# Binding a basic helical surface on ribosomal protein uL29

A helical surface that mixes alanines and leucines with arginines and lysines poses a double chemical problem. A binder must bury the nonpolar patches while leaving the neighboring charges either paired or in water. Our target, large ribosomal subunit protein uL29 from the Patescibacteria group, presents such a surface.

Target sequence: MKRKDTLKELRAKSAEALVRERATLATHLRDLAFKLSSNQLKDVRKVREAKTRLARVNAVLAEKATA

Starting minibinder, 94 residues: DEGGSIEVVAYNERFGVDIRIIFYPSDDIFKEYIYDENGNLIIFIKVDLEENEISVKVFVEMNDYILDIIVEGLMFLLDVIEAVERERAEEAAQ

This is the structural model for those sequences.
Amino acid sequence: MKRKDTLKELRAKSAEALVRERATLATHLRDLAFKLSSNQLKDVRKVREAKTRLARVNAVLAEKATA
Amino acid sequence: DEGGSIEVVAYNERFGVDIRIIFYPSDDIFKEYIYDENGNLIIFIKVDLEENEISVKVFVEMNDYILDIIVEGLMFLLDVIEAVERERAEEAAQ
Repeated sequence: MKRKDTLKELRAKSAEALVRERATLATHLRDLAFKLSSNQLKDVRKVREAKTRLARVNAVLAEKATA
Repeated sequence: DEGGSIEVVAYNERFGVDIRIIFYPSDDIFKEYIYDENGNLIIFIKVDLEENEISVKVFVEMNDYILDIIVEGLMFLLDVIEAVERERAEEAAQ
């Protein structure tokens, strides 16, 4: 999956859609962190992937607020 | 900032920015301040764990460079939050 296309995808979404995705990602991150701490998560890359997407969602939201 | 009990100071060489993170334990709030090389505050990020909220304020003109700094800054903040929560959980278990 192309990372450049991720920002283009997120920029195409409405602020409302991004806010909903932010809430979902925050919950998902908490679940992943819990699984990692209890040795139930085999693919630790999922944690960094979720953090990266959450960071990009918040950055695009900030971009929309200043546009 | 008044009331903060944990302060993290870092420098991001890639973007030439200074970063300060302050944790407010009574409120479960993390604040991140990102400064340019001249000491000007350019980005402020707040994470409220109790309300499950993240907010970002940008004090300069938005562009792709600033957007990249926000992404890197929030990635770092999330790592700090994990470390702090882990440390607090270990202390409570003792």

All complexes here are modeled, and the binding outcomes drawn from them are predictions, not measurements.

Initially, the binder's helix lays L67, I70, V71, L74, M75 and L78 along the target surface around A55 and A59. At one end binder D64 pairs with target R11, and at the other D79 and E82 pair with target K51. The binder's fifth strand packs alongside. Each candidate carries replacements in the incumbent, the best binder so far, and is compared with it.

## K46→Y/I54→M

K46, on the fourth strand, has no steady target contact. I54, on the fifth, rests against target L54 and N58 and makes a backbone hydrogen bond to R22. When these replacements are introduced, the predicted complex is tighter, and the candidate becomes the incumbent.

M54 lies against all three target residues, while Y46 engages none. Flexible methionine may fit this patch better than branched isoleucine, although its effect is not isolated.

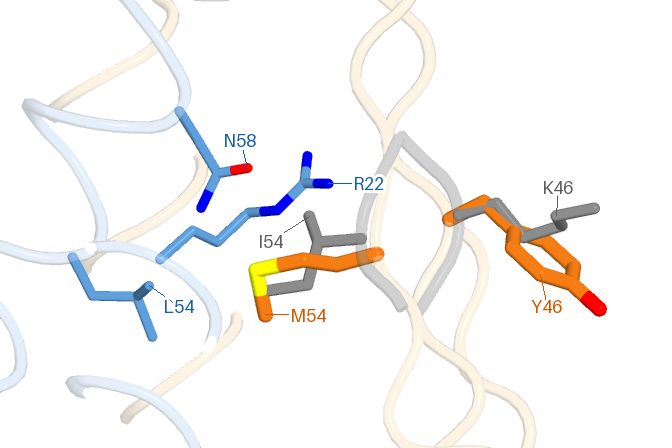
K46→Y/I54→M with target R22, L54 and N58, showing old side chains in gray, new ones in orange and target residues in blue. These views use one predicted model apiece and draw its polar contacts as dashes; some don't hold up in repeat predictions, and the text doesn't count them.

## V71→P/L74→I

In the helix, V71 touches target A55 and R56, and L74 touches A55 and N58. In our computational screen, the pair is predicted to weaken binding, so the incumbent stays.

The binder shifts, putting P71 against target R30 and A33, and I74 against A33. Proline lacks the amide hydrogen that helical bonding needs and may distort the helix; isoleucine's branching could also contribute.

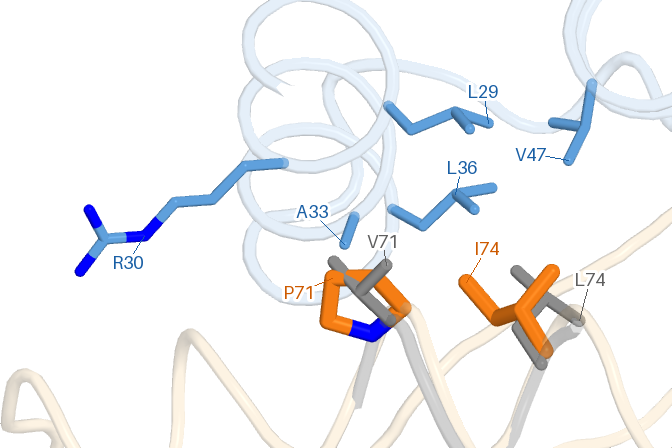
V71→P/L74→I with target L29, R30, A33, L36 and V47, the old binder overlaid on the new pose.

## L49→E/L67→M

Loop residue L49 makes a backbone hydrogen bond to target R30, while helical L67 nestles among target L7, A59 and E63. These replacements leave the modeled binder about as sticky as before, and neither is kept.

The pose differs, however: E49 forms a salt bridge with target R48, and M67 meets F34. Similar outcomes can evidently arise from different interfaces.

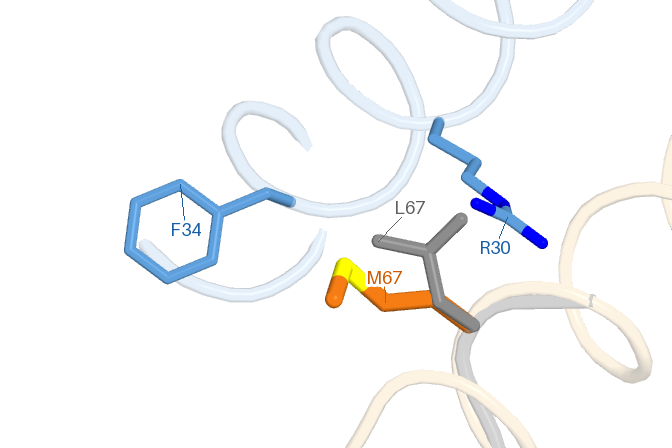
L67→M with target R30 and F34, the old binder overlaid on the new pose.

## Y65→R

Y65 sits early in the helix without a lasting target contact. With arginine there, the predicted complex is tighter, and R65 is carried forward.

R65 finds no steady partner either. The gain belongs to this single replacement, but the contacts do not explain it.

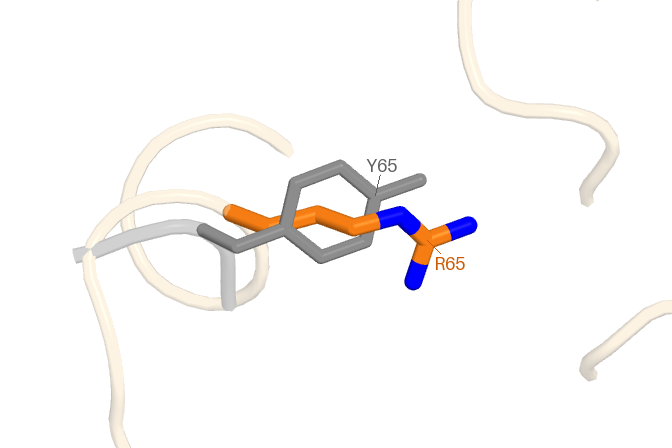
Y65→R, with no target residue near enough to draw.

## L49→F/L74→F

In the incumbent, L49 only grazes target R30, and L74 rests on A55 and N58. The two phenylalanines are predicted to leave binding about unchanged and are not adopted.

F49 reaches target A26, R30 and L54, while F74 keeps leucine's partners. Binder N52 gains contact with target A23, but binder E85 loses a salt bridge to R30. Added packing and lost pairing may offset each other.

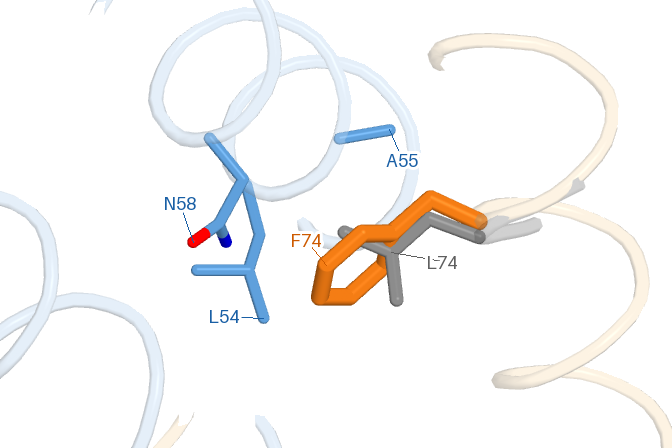
L74→F with target L54, A55 and N58.

## E2→P/A10→S

Neither E2, in the N-terminal loop, nor A10, on the first strand, steadily touches the target. Together the replacements render the modeled binder stickier, and both enter the incumbent.

P2 and S10 also stay out of contact, and the bridge from E85 to target R30 disappears. The interface offers no clear explanation for the gain.

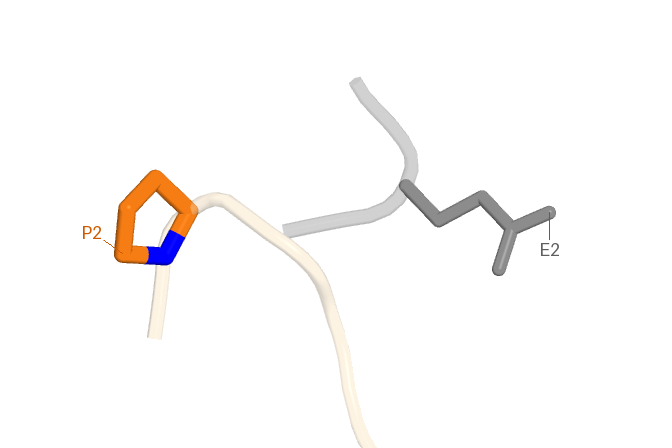
E2→P, the old binder overlaid on the new pose, with no target residue near enough to draw.

## D64→N/I70→Q

D64 bridges to target R11 but lies near the like-charged E63; I70 covers target A59. When both become amides, the predicted complex is about as tight, and the incumbent stands.

In a different pose, N64 hydrogen-bonds to target R30, and Q70 brushes A33 and S37. The move prevents us from judging whether relieving the repulsion helps the original interface.

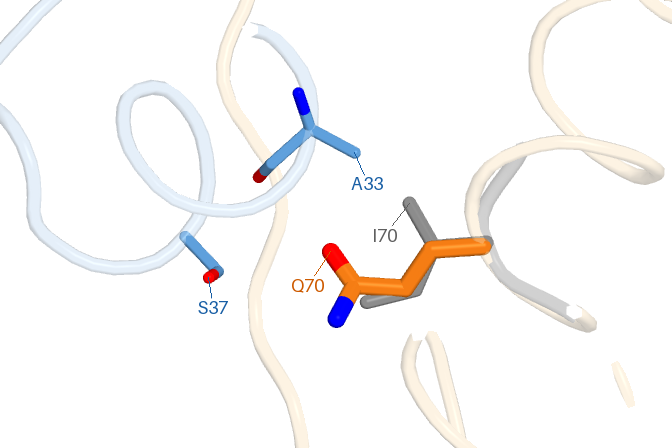
I70→Q with target A33 and S37, the old binder overlaid on the new pose.

## L67→E/L78→N

These leucines occupy opposite ends of the helix's nonpolar stripe, L67 against target L7, A59 and E63, and L78 against K51 and L54. The pair is predicted to weaken binding greatly and is discarded.

No reliable pose emerges. Polar side chains are costly to bury, and E67 might also repel target E63, but we cannot apportion the loss.

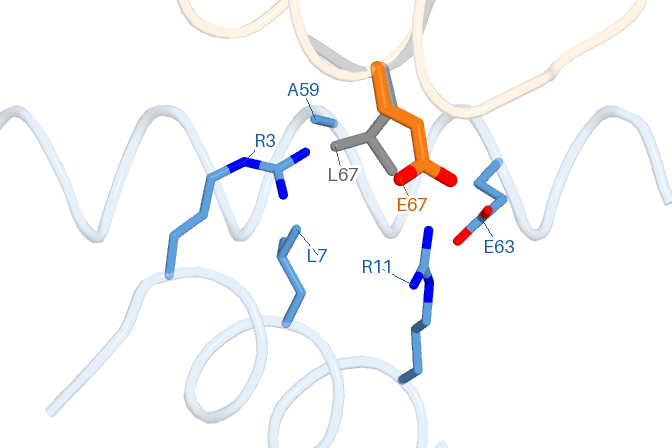
L67→E with target R3, L7, R11, A59 and E63, the variant overlaid on the earlier design's pose.

## L74→W/E82→L

L74 contacts target A55 and N58; farther along the helix, E82 lies against K51 and pairs with its charge. These replacements render the modeled binder far less sticky and are dropped.

W74 keeps the same partners, and L82 touches target L29 and K51 without a salt bridge. Binder M54 loses target L54 and N58, and M62 loses A62, although V58 gains T66 and E85 regains R30. Bulky tryptophan may pry the neighboring strand away, compounding the lost charge pair.

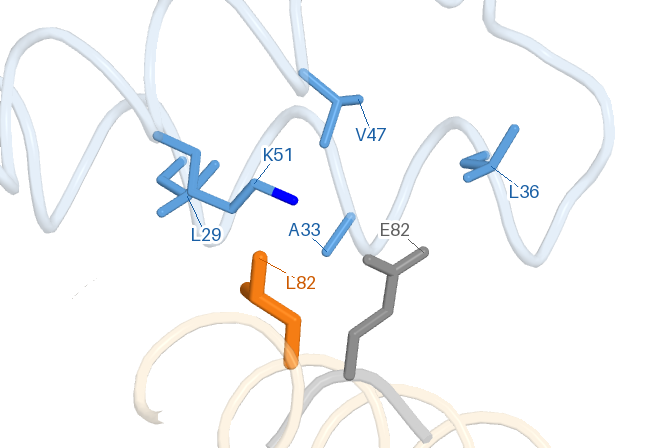
E82→L with target L29, A33, L36, V47 and K51.

## M54→L/M75→F

M54 touches target L54 and N58, with a backbone hydrogen bond to R22. M75 fits among target R48, K51, T52 and A55. With both replaced, the predicted complex is little different in strength, so the methionines remain.

The binder relocates: its L54 meets target L36, V44 and V47 and bonds backbone to backbone with K42, while F75 meets target L29, K51 and L54. This alternative packing may compensate for what is lost.

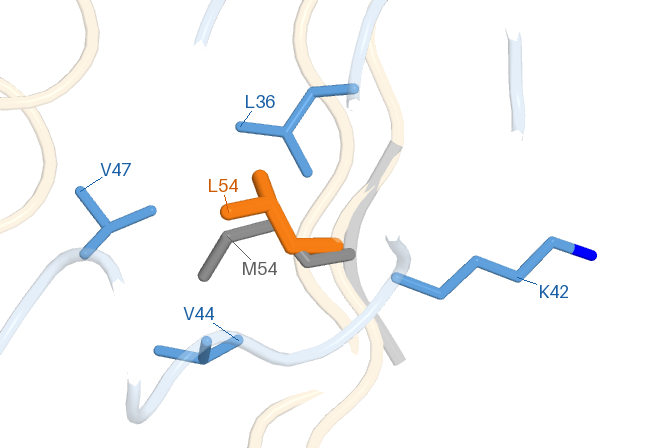
M54→L with target L36, K42, V44 and V47, the old binder overlaid on the new pose.

## R86→W

R86, late in the helix, has no steady target partner. Tryptophan here is predicted to leave binding essentially unchanged and is not retained.

W86 does reach target L36 and S37. Perhaps this peripheral contact buries too little surface to matter.

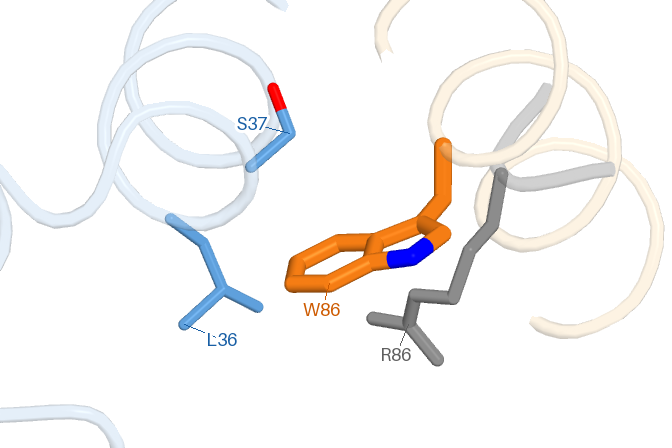
R86→W with target L36 and S37.

## D68→Q/V71→D

Helical D68 forms a salt bridge with target R3, and V71 covers A55 and R56. The replacements make the modeled binder much less sticky, and the incumbent holds.

In the altered pose, Q68 has no steady partner and D71 pairs with target K51. One new bridge probably cannot repay losing another and putting charge into the nonpolar stripe.

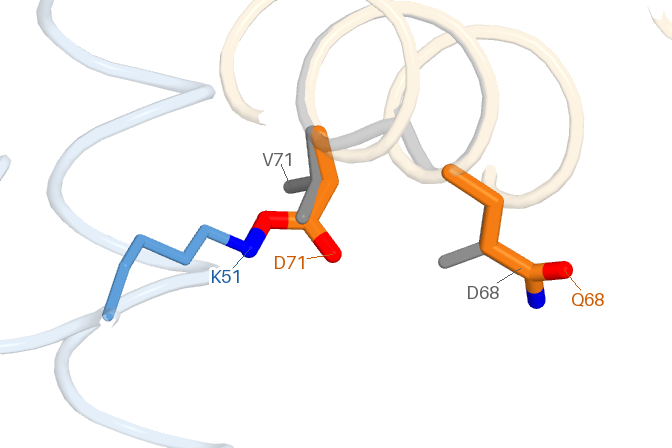
D68→Q/V71→D with target K51, the old binder overlaid on the new pose.

## L67→V/E82→R

L67 sits against target L7, A59 and E63, while E82 pairs with K51. When valine and arginine are introduced, the predicted complex is far weaker, and the candidate is set aside.

Its placement is too uncertain to assign contacts. Valine has less reach than leucine, and arginine would face a like charge at target K51, so either could undermine the incumbent's pose.

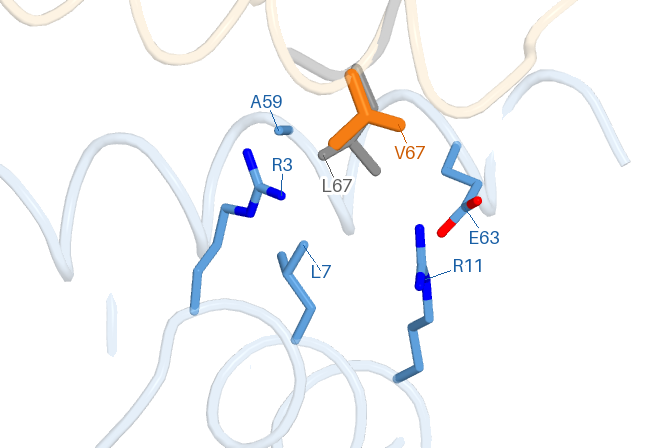
L67→V with target R3, L7, R11, A59 and E63.

## V71→F/L78→Y

V71 lies over target A55 and R56, and L78 over K51 and L54. In our screen, the aromatic pair is predicted to weaken binding sharply and is rejected.

No dependable pose is found. The rings may be too bulky for these spaces, suggesting that shape matters alongside hydrophobicity.

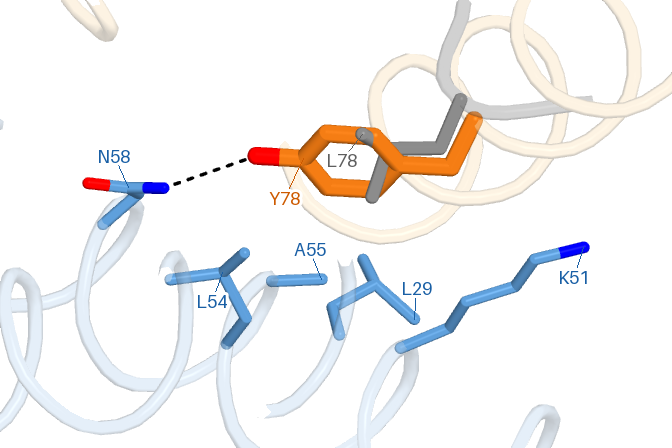
L78→Y with target L29, K51, L54, A55 and N58.

## D64→E/D68→V

D64 and D68 bridge to target R11 and R3, respectively. Replacing them leaves the modeled binder roughly as sticky, and both aspartates stay.

The binder settles differently, with E64 lacking a steady partner and V68 skimming target R30. These sparse contacts do not explain why predicted binding holds up.

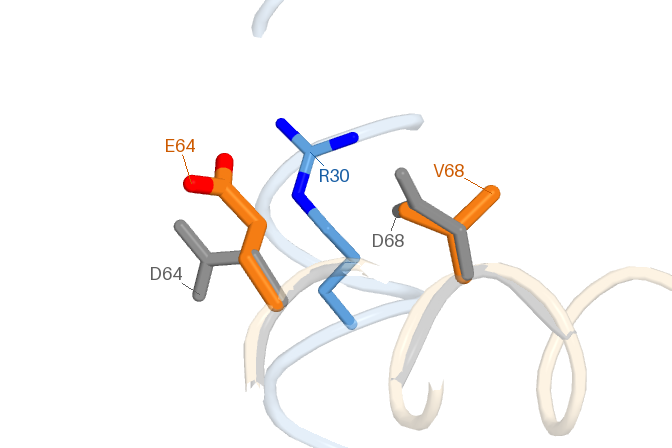
D64→E/D68→V with target R30, the old binder overlaid on the new pose.

## L74→V/D79→K

L74 rests on target A55 and N58, and D79 pairs with both R48 and K51. With these replacements, the predicted complex is much weaker, and neither is carried forward.

The binder cannot be placed reliably. A plausible reading is that lysine turns attraction into repulsion while the shorter valine leaves a packing gap.

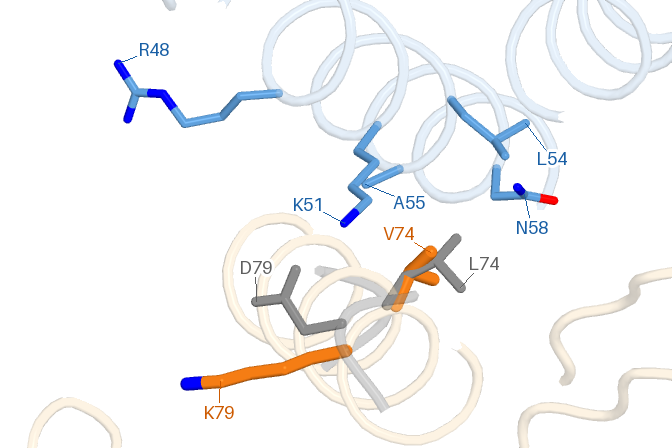
L74→V/D79→K with target R48, K51, L54, A55 and N58.

## L67→K/E82→R

Again L67 starts among target L7, A59 and E63, with E82 bridged to K51. This combination is predicted to leave binding about unchanged, so the incumbent remains.

K67 lies against target F34 in another pose, and R82 has no steady contact. E82→R therefore does not always bring a large predicted loss; its cost may depend on whether another arrangement is available.

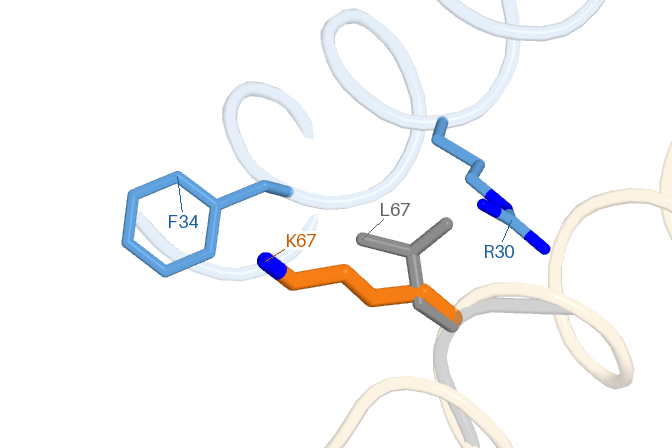
L67→K with target R30 and F34, the old binder overlaid on the new pose.

## L78→Q/R86→M

L78 contacts target K51 and L54, whereas R86 has no regular partner. These replacements render the modeled binder far less sticky and are discarded.

No trustworthy pose results. Since position 86 tolerates tryptophan, losing L78 is the likelier cause, though this pair cannot prove it.

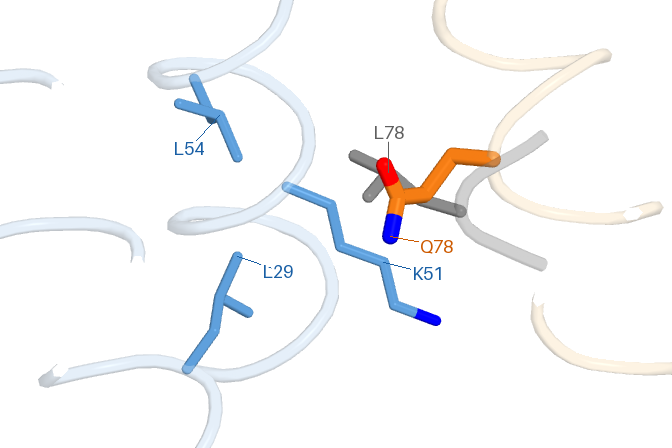
L78→Q with target L29, K51 and L54.

## E51→K/E72→D

Binder E51, in a loop, and E72, in the helix, both lack steady target contacts. When they are replaced, the predicted complex is tighter, and this candidate becomes the incumbent.

Neither new side chain engages the target. Elsewhere, binder N52 gains a hydrogen bond to target T27, V56 meets N58, and L78 reaches L29. The benefit may be indirect, through a subtle adjustment of the fit.

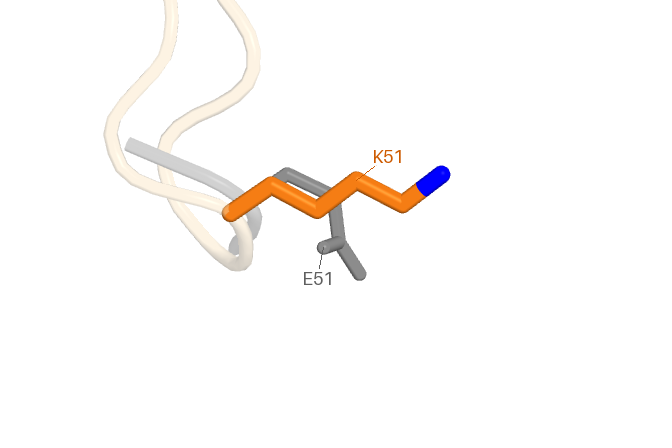
Binder E51→K, with no target residue near enough to draw.

## The resulting design

The best design overall carries E2→P/A10→S/K46→Y/E51→K/I54→M/Y65→R/E72→D. Its modeled interface is confident, and its predicted binding is far better than the starting design's.

Final sequence: DPGGSIEVVSYNERFGVDIRIIFYPSDDIFKEYIYDENGNLIIFIYVDLEKNEMSVKVFVEMNDRILDIIVDGLMFLLDVIEAVERERAEEAAQ

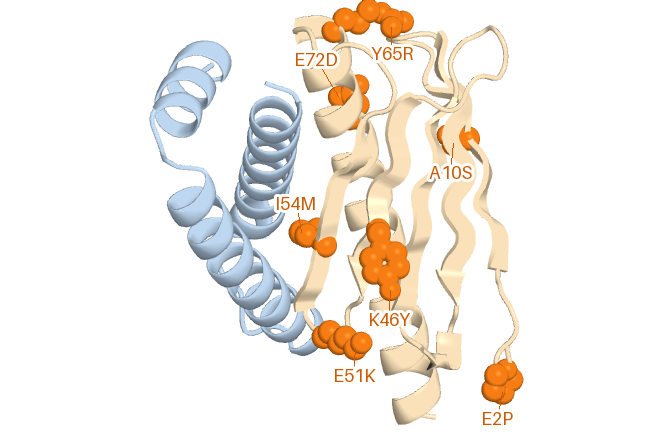
The whole final complex, with the target pale blue, the binder pale orange and side chains that differ from the start as orange spheres.

## What this target wants from a binder

The predictions favor a helical stripe of moderately sized nonpolar side chains, binder L67, I70, V71, L74, M75 and L78, covering target A55, A59 and their neighbors. Binder M54, V56 and M62 extend that packing, while N52 and the backbones of L49 and M54 supply hydrogen bonds. Acidic binder residues meet the target's basic rim: D64 with R11, D68 with R3, D79 with R48 and K51, E82 with K51, and E85 with R30.

The predictions argue most consistently for keeping V71 and L78, since every candidate that alters either fares worse. They caution against proline, charge or bulky rings in the middle of the stripe, although phenylalanine at 74 is tolerated, and against positive charge facing target K51. All these warnings rest on paired replacements, and several neutral outcomes involve a changed pose, so they do not show that the original contacts are dispensable.

Finally, only M54 among the retained replacements steadily touches the target. The predictions thus favor preserving the nonpolar stripe and its acidic border while exploring the positions around them.